Interviewer: The target is a PPOX class F420-dependent oxidoreductase from an Anaerolineae bacterium.

Target sequence: MHTNSALQQFVNQKYLNLETYRRNGNGVRTPVWFVERDGKLYVRTGANSGKAKRIRNFPQVQVAPCKAQGEVIGQWMKGTARRVDKPVADTINRLFSQKYGLQKTFFDVLGRLQKFETATYEIILEEAPGESGQSKAE

Starting minibinder: NEEEELIDALIQLAENIAPEVVELGLNPEQQEEFKQLISQAKEAYADGKNSEEVRSLFRKIFEILSDVVV

Structure prediction before any mutation:
């Protein structure tokens, strides 16, 4: 049994496009790094970023696998984003280090120089294992 | 000092990551700007500076990366 079909399109993918929503309902799409753990996707962003503010106001998001510049290469899936606490964030941070290597290290050191605070979000997808492509149409 | 240590680390990391950073969701214009800023930061650093100039260049680099990837 595969652990989930909703996550299958994110296997071996380097980026996902994350759509978060403004108060007026307009979506903002940004390609981001992500990791998967235990059936959930995780992303990091600045704690005071527009993404973080939009998630705090409206935690429903959409995600799709994408190329580095944001070209979507799969199906958009609905999910709910929630900020994780520090112990979970530290565990996920190690997974980010494993996946992105020196690029992640460079960004982290650069962020420390800029006094950048990050927040880590878990994203739980709404689709059940075994379904294909239906979330976008429904 | 702590900022000087962070800048030293960034310069060392920059020597090893420039080709990989092209994959951080940057369009061609941003990739070129990133490369130029890294080169300028290395040059300013080599001139004996952990100065406002080097910090300013890394701030610009951070702005490029934080706008597209994070």
């Amino acid at each position: 049994m595969h652990t989930n079909s909703a996550l299958q399109q994110f296997v071996n993918q380097k980026y996902l496009n994350l759509e978060t929503y403004r108060r007026n309902g307009n979506g903002v799409r940004t390609p981001v790094w992500f990791v998967e753990r235990d059936g959930k996707l995780y992303v990091r962003t600045g704690a005071n970023s527009g993404k973080a503010k939009r998630i705090r106001n409206f935690p429903q998001v959409q995600v799709a696998p994408c190329k580095a510049q944001g070209e979507v290469i799969g199906q958009w899936m609905k999910g709910t984003a929630r900020r994780v606490d520090k112990p979970v964030a530290d565990t996920i941070n190690r997974l980010f280090s494993q996946k992105y290597g020196l690029q992640k290290t460079f960004f982290d050191v650069l962020g420390r120089l800029q006094k950048f605070e990050t927040a880590t979000y878990e994203i739980i997808l709404e689709e059940a294992p075994g379904e294909s492509g239906q979330s976008k149409a429904e | 000092n702590e900022e000087e240590e962070l800048i030293d680390a960034l310069i060392q990391l920059a020597e090893n990551i420039a080709p990989e950073v092209v994959e951080l969701g940057l369009n061609p214009e941003q990739q070129e700007e990133f490369k130029q800023l890294i080169s300028q930061a290395k040059e300013a650093y080599a001139d004996g500076k952990n100065s406002e100039e080097v910090r300013s260049l890394f701030r610009k680099i951070f702005e490029i990366l934080s706008d597209v990837v994070v």

Every structure and outcome here is a computed prediction, and none comes from an experiment.

The first mutant has E3K and E23Y. Binder Glu3, in helix 1, rests against target Leu113, and the loop residue Glu23 forms a salt bridge with target Lys14. What happens?

Designer: It ranks about the same, so the parent sequence stays. Lys3 still meets target Leu113, while Tyr23 finds no lasting partner. The salt bridge seems dispensable here.

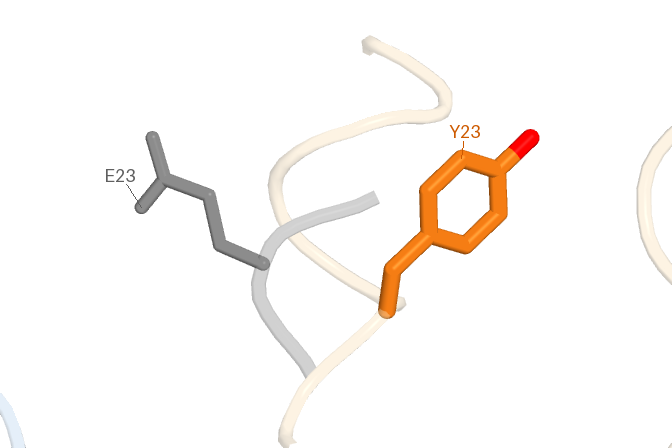
E23Y with the old binder overlaid on the new pose, old side chain gray and new orange; target residues, blue in close-ups, are too distant to be drawn. Here and below, any dashes link polar atoms that lie close in one sampled model; the description keeps to bonds found in a majority of the models.

Interviewer: What about L10Q with F58Y? Binder Leu10 and helix 3's Phe58 share target Phe106, Leu110 and Leu113, and Leu10 also reaches Val109.

Designer: Predicted binding is far weaker. Gln10 hydrogen-bonds to the backbone of target Phe106, but both new residues lose Leu113. Polar groups probably suit this greasy patch poorly.

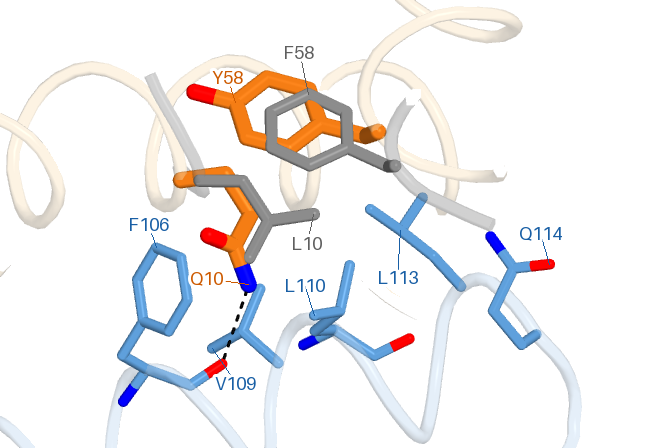
L10Q and F58Y with target Phe106, Val109, Leu110, Leu113 and Gln114.

Interviewer: And L6P with R59I? Binder Leu6 lies against target Val109, Arg112 and Leu113, and Arg59 against Gln114.

Designer: Predicted affinity falls sharply. Ile59 keeps target Gln114, but Pro6 has no steady contact, and binder Glu3 and Ile7 leave Leu113. Proline lacks a backbone NH and may disturb helix 1.

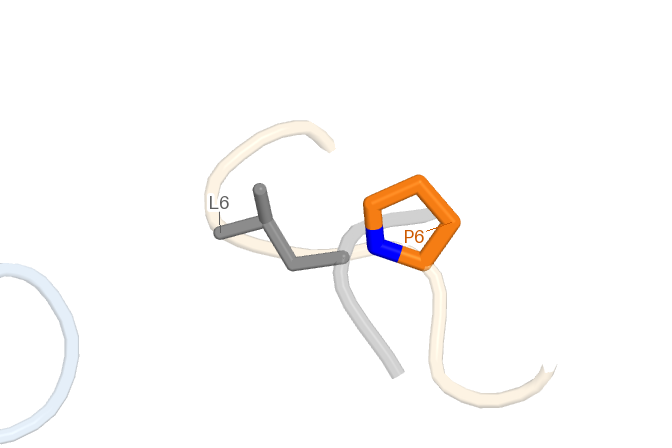
L6P with the old binder overlaid on the new pose and no target residue near enough to draw.

Interviewer: Take V22P and L65A. The binder's loop residue Val22 has no regular partner, and Leu65 in helix 3 touches target Phe106 and Phe107.

Designer: This ranks higher and becomes the parent sequence. Pro22, Ala65 and binder Phe34 all meet target Phe107. A stiffer loop or a smaller side chain may help that ring settle in, but neither change is isolated.

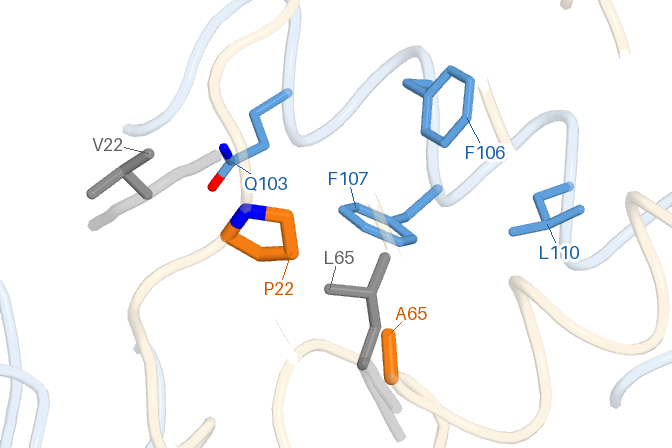
L65A and V22P with target Gln103, Phe106, Phe107 and Leu110.

Interviewer: How do E2H, P22I and N27D fare? Binder Glu2 makes a salt bridge with target Arg112, Pro22 touches Phe107, and Asn27 grazes Gln69.

Designer: They are predicted to weaken binding. His2 and Asp27 hold no steady contacts. Ile22 reaches target Gln103 and Phe107, but binder Leu24 leaves target Tyr15 and Pro31, perhaps because the loop shifts without proline.

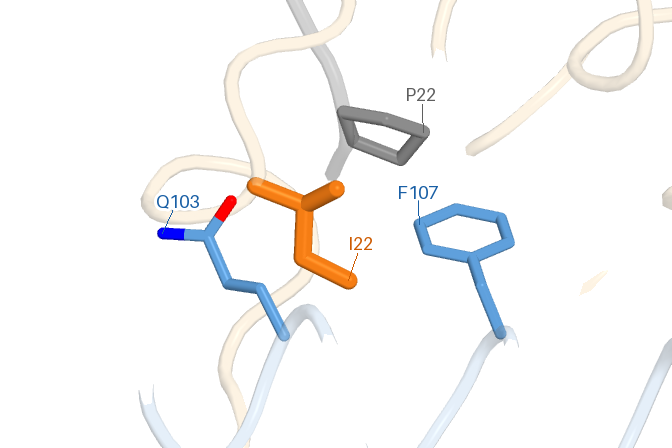
P22I with target Gln103 and Phe107.

Interviewer: What of A65T and V69Y in helix 3? Both old residues touch target Phe107, and Val69 also touches Trp33.

Designer: Predicted affinity rises, and both are carried forward. The partners stay the same, so larger side chains may simply fill the space better. Binder Asp67 also gains a salt bridge with target Lys51.

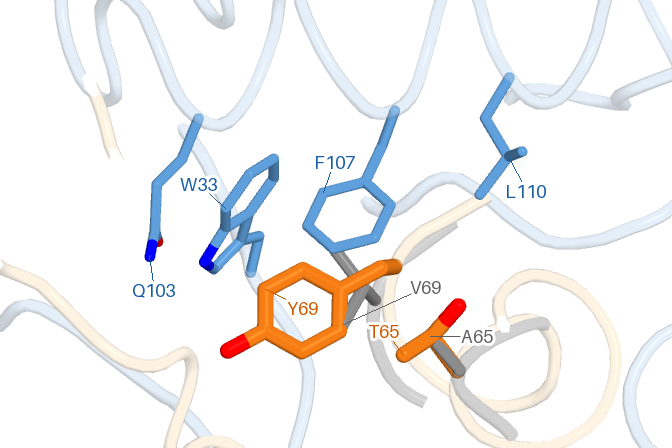
V69Y and A65T with target Trp33, Gln103, Phe107 and Leu110.

Interviewer: Consider A9E, E20Q and V70A. Binder Ala9 brushes target Val109, Glu20 has a backbone hydrogen bond with Gln103, and the terminal Val70 sits against Phe116.

Designer: The mutant ranks lower. Glu9 rests on target Val109, Gln20 hydrogen-bonds to Gln103, and Ala70 meets Thr45 and Phe116. Elsewhere, binder Ile17 loses target Leu102 and Pro22 loses Phe107, which may offset those gains.

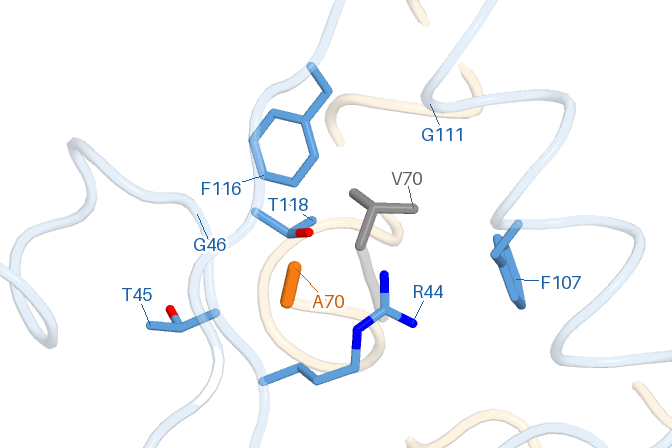
V70A with target Arg44, Thr45, Gly46, Phe107, Gly111, Phe116 and Thr118.

Interviewer: And A9T with I17R, both in helix 1? Ala9 skims target Val109, while Ile17 contacts Leu102 and Phe106.

Designer: Predicted binding is essentially unchanged, and neither is kept. Thr9 leans on target Val109, and Arg17 makes no lasting contact. Either Ile17 matters little or Thr9 compensates.

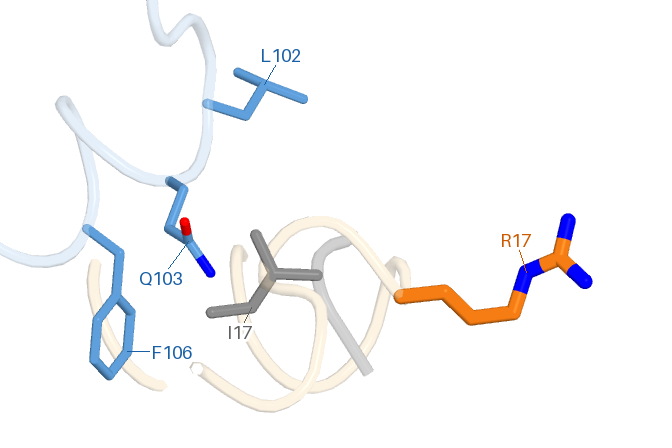
I17R with target Leu102, Gln103 and Phe106.

Interviewer: Now L24M, D67K and Y69I. Binder Leu24 touches target Tyr15, Pro31, Val32, Trp33 and Ala68. Asp67 has a salt bridge and backbone hydrogen bond with target Lys51, and Tyr69 lies on Trp33 and Phe107.

Designer: Predicted binding is stronger, making this the parent sequence. Met24 moves to target Gln103, and Lys67 only grazes Pro31. Ile69 keeps both aromatic partners and adds a backbone-to-backbone hydrogen bond with Trp33, while binder Glu20 gains target Leu102. The rearranged loop and tail may fit better, though no single change can take the credit.

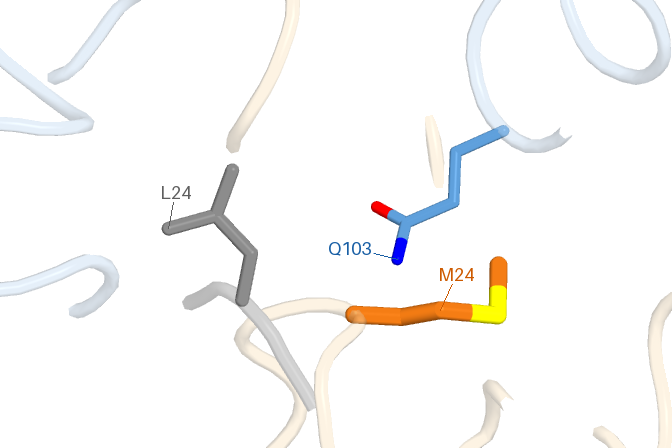
L24M with target Gln103, the old binder overlaid on the new pose.

Interviewer: What do L13I and R55A do? Binder Leu13 covers target Thr105, Phe106 and Val109, and Arg55 lightly touches Leu113 and Gln114.

Designer: The pair ranks far worse. Ile13 loses target Val109, and Ala55 only brushes Gln114. Isoleucine branches closer to the backbone and may fit less well, though losing the arginine could also matter.

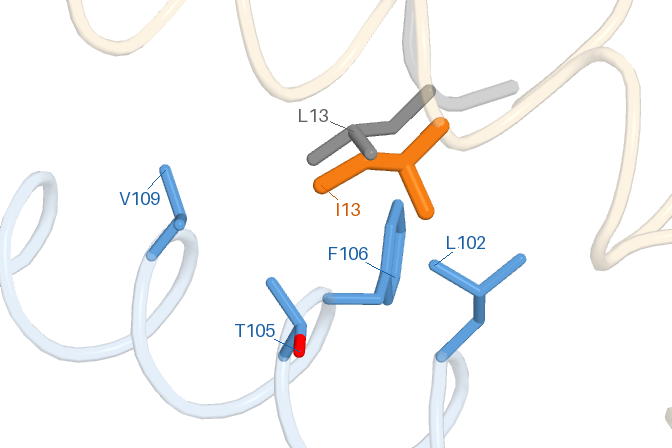
L13I with target Leu102, Thr105, Phe106 and Val109.

Interviewer: How about E2N, L10I and R59Y? Binder Glu2 now just skims target Arg112, Leu10 contacts Phe106, Val109 and Leu110, and Arg59 contacts Gln114.

Designer: The ranking holds level, so the parent sequence stays. Asn2 has no steady partner, Tyr59 keeps target Gln114, and Ile10 adds Leu113 to leucine's contacts. Position 10 seems to accept a similarly sized aliphatic residue.

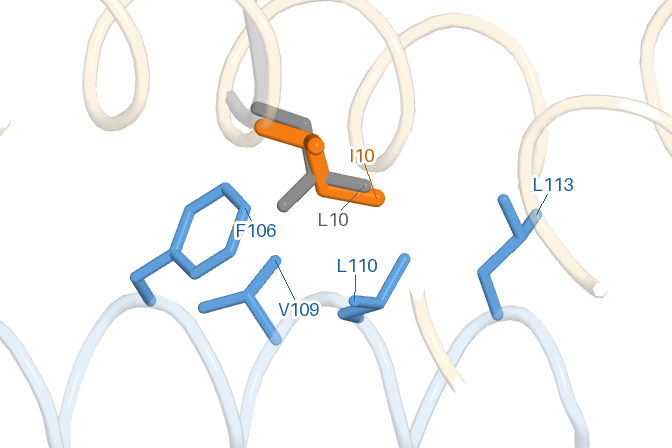
L10I with target Phe106, Val109, Leu110 and Leu113.

Interviewer: And N27D with K67F? Binder Asn27 has faint contact with target Gln69, as does Lys67 with Pro31.

Designer: Predicted affinity falls steeply. Asp27 still grazes target Gln69, and Phe67 finds no stable partner. Binder Glu20 loses target Leu102 and Gln103, but the local contacts don't explain so large a drop.

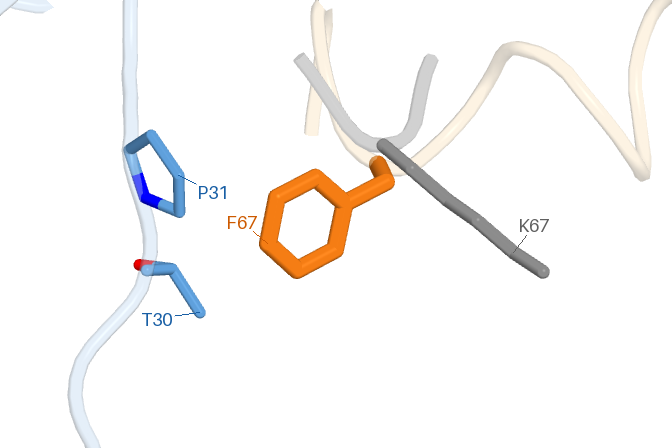
K67F with target Thr30 and Pro31.

Interviewer: Take E20Y and E23D. Binder Glu20, ending helix 1, touches target Leu102 and hydrogen-bonds to Gln103. Glu23 has backbone hydrogen bonds with target Lys14 and Gln103.

Designer: These rank much lower. Tyr20 touches target Leu102 and Gln103 without the hydrogen bond. Asp23 forms a salt bridge with Lys14 and a backbone hydrogen bond with Tyr15, while binder Met24 leaves Gln103. The loop may be seated less well.

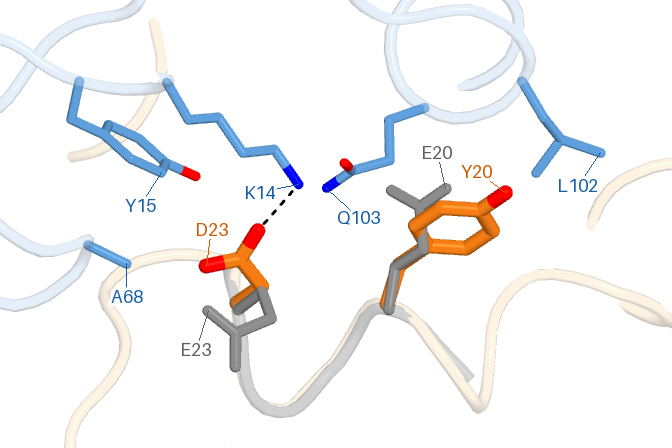
E23D and E20Y with target Lys14, Tyr15, Ala68, Leu102 and Gln103, the old binder overlaid on the new pose.

Interviewer: What about E2Q, E3K and M24F? Binder Glu2 brushes target Arg112, Glu3 touches Leu113, and Met24 touches Gln103.

Designer: Predicted binding is much weaker. Gln2 has no steady contact, Lys3 keeps target Leu113, and Phe24 adds Phe107, while binder Glu23 loses its backbone bonds to Lys14 and Gln103. E3K and another change at position 2 appear in neutral mutants, so the rigid ring at 24 is the likeliest cause.

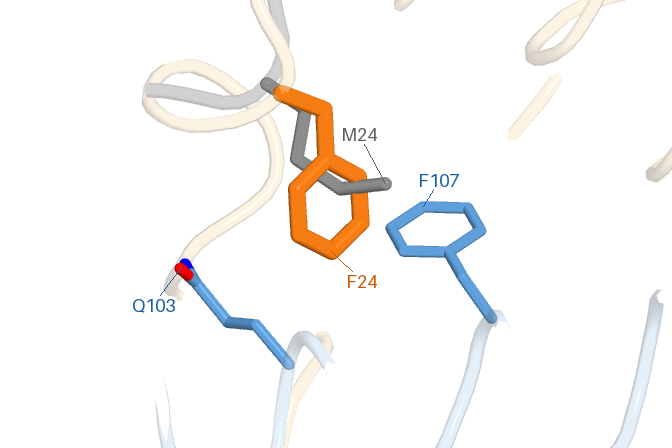
M24F with target Gln103 and Phe107, the old binder overlaid on the new pose.

Interviewer: And L10Y with L26F? Binder Leu10 sits on target Phe106, Val109 and Leu110, and the loop's Leu26 skims Gln69.

Designer: The mutant ranks far lower, although both positions keep their partners. Binder Leu6 loses target Val109. Tyrosine may be too bulky or polar where leucine and isoleucine fit, but Phe26 could share the blame.

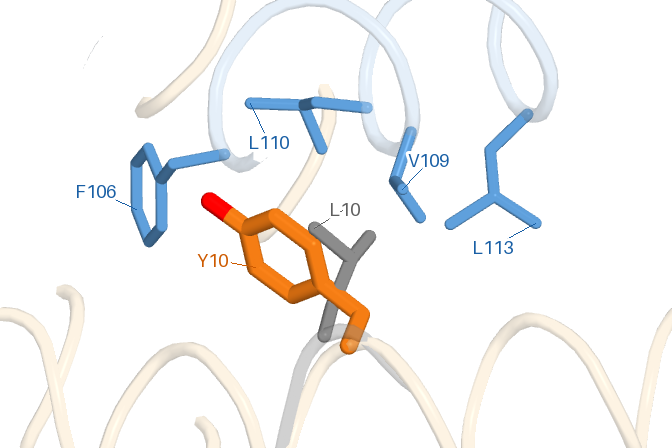
L10Y with target Phe106, Val109, Leu110 and Leu113.

Interviewer: Consider I17M, G25S and F58M. Binder Ile17 contacts target Leu102, Gln103 and Phe106, Gly25 has a backbone hydrogen bond with Gln69, and Phe58 contacts Leu110 and Leu113.

Designer: They are predicted to weaken binding greatly. Both methionines keep the old contacts, but Ser25 meets target Tyr15 instead, and binder Gln30 also loses its bond to Gln69. Since arginine at 17 appears tolerated, I suspect the loss of glycine's flexibility or of the ring at 58.

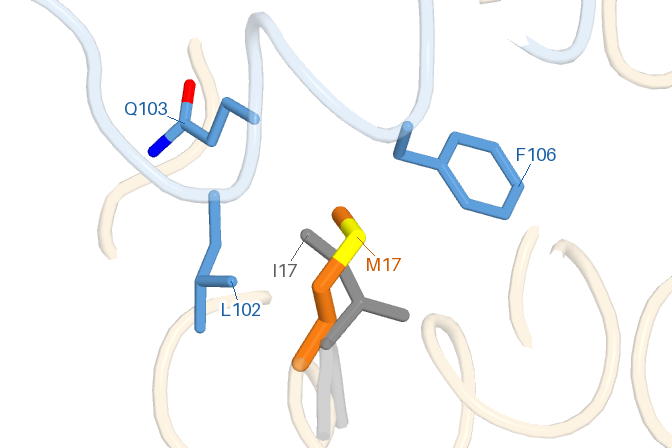
I17M with target Leu102, Gln103 and Phe106.

Interviewer: How do E20T and I38L fare? Binder Glu20 touches target Leu102 and hydrogen-bonds to Gln103, and Ile38 in helix 2 grazes Phe106.

Designer: Predicted affinity falls a long way. Thr20 bonds to target Gln103 but misses Leu102, and Leu38 still only grazes Phe106. Binder Glu23 loses its backbone bonds. Every mutant replacing Glu20 ranks lower, so its length and charge may both count, though it never changes alone.

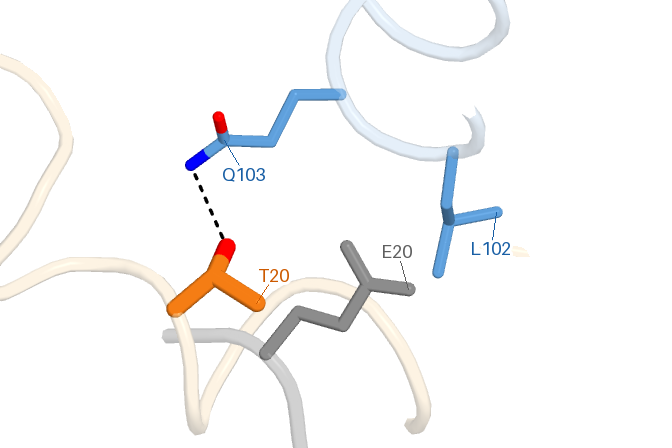
E20T with target Leu102 and Gln103.

Interviewer: Which design ranks best overall?

Designer: The one carrying V22P, L24M, L65T, D67K and V69I. It ranks far above the start, with a confidently predicted interface.

Final sequence: NEEEELIDALIQLAENIAPEVPEMGLNPEQQEEFKQLISQAKEAYADGKNSEEVRSLFRKIFEITSKVIV

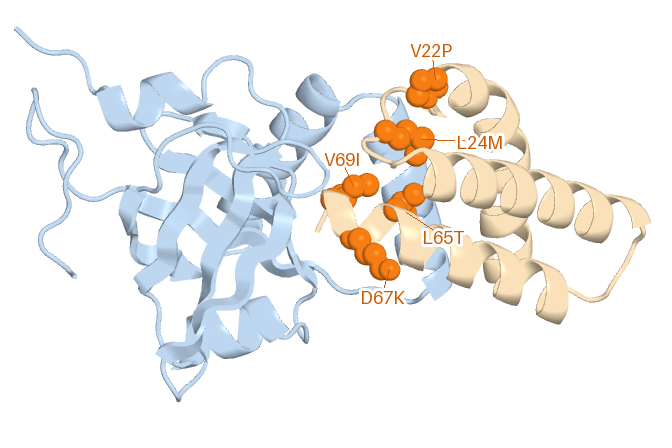
The final complex, with the target pale blue, the binder pale orange and side chains that differ from the start as orange spheres.

Interviewer: What does this target want from a binder?

Designer: The predictions favor nonpolar cover for the target's helical face at Phe106, Phe107, Val109, Leu110 and Leu113. The binder supplies it with leucine at 6 and 13, leucine or isoleucine at 10, Phe58, Ile61 and Phe62. At the tail, Ile69 meets target Trp33 and Phe107, and Val70 sits among Arg44, Thr45, Phe107 and Phe116, with backbone hydrogen bonds from both.

Around the binder's loop, the predictions favor Glu20 and flexible Met24 beside target Gln103, Gly25 beside Gln69, and Pro22. Thr65 and Lys67 accompany gains without a clear role. Binder positions 2, 3 and 59 look more tolerant, and salt bridges to target Lys14 or Lys51 seem optional.

The changes to avoid, all inferred from combined mutants, are proline within helix 1, polar or bulky residues at 10, phenylalanine at 24 or 67, and replacements for Leu13, Glu20, Gly25 or Phe58.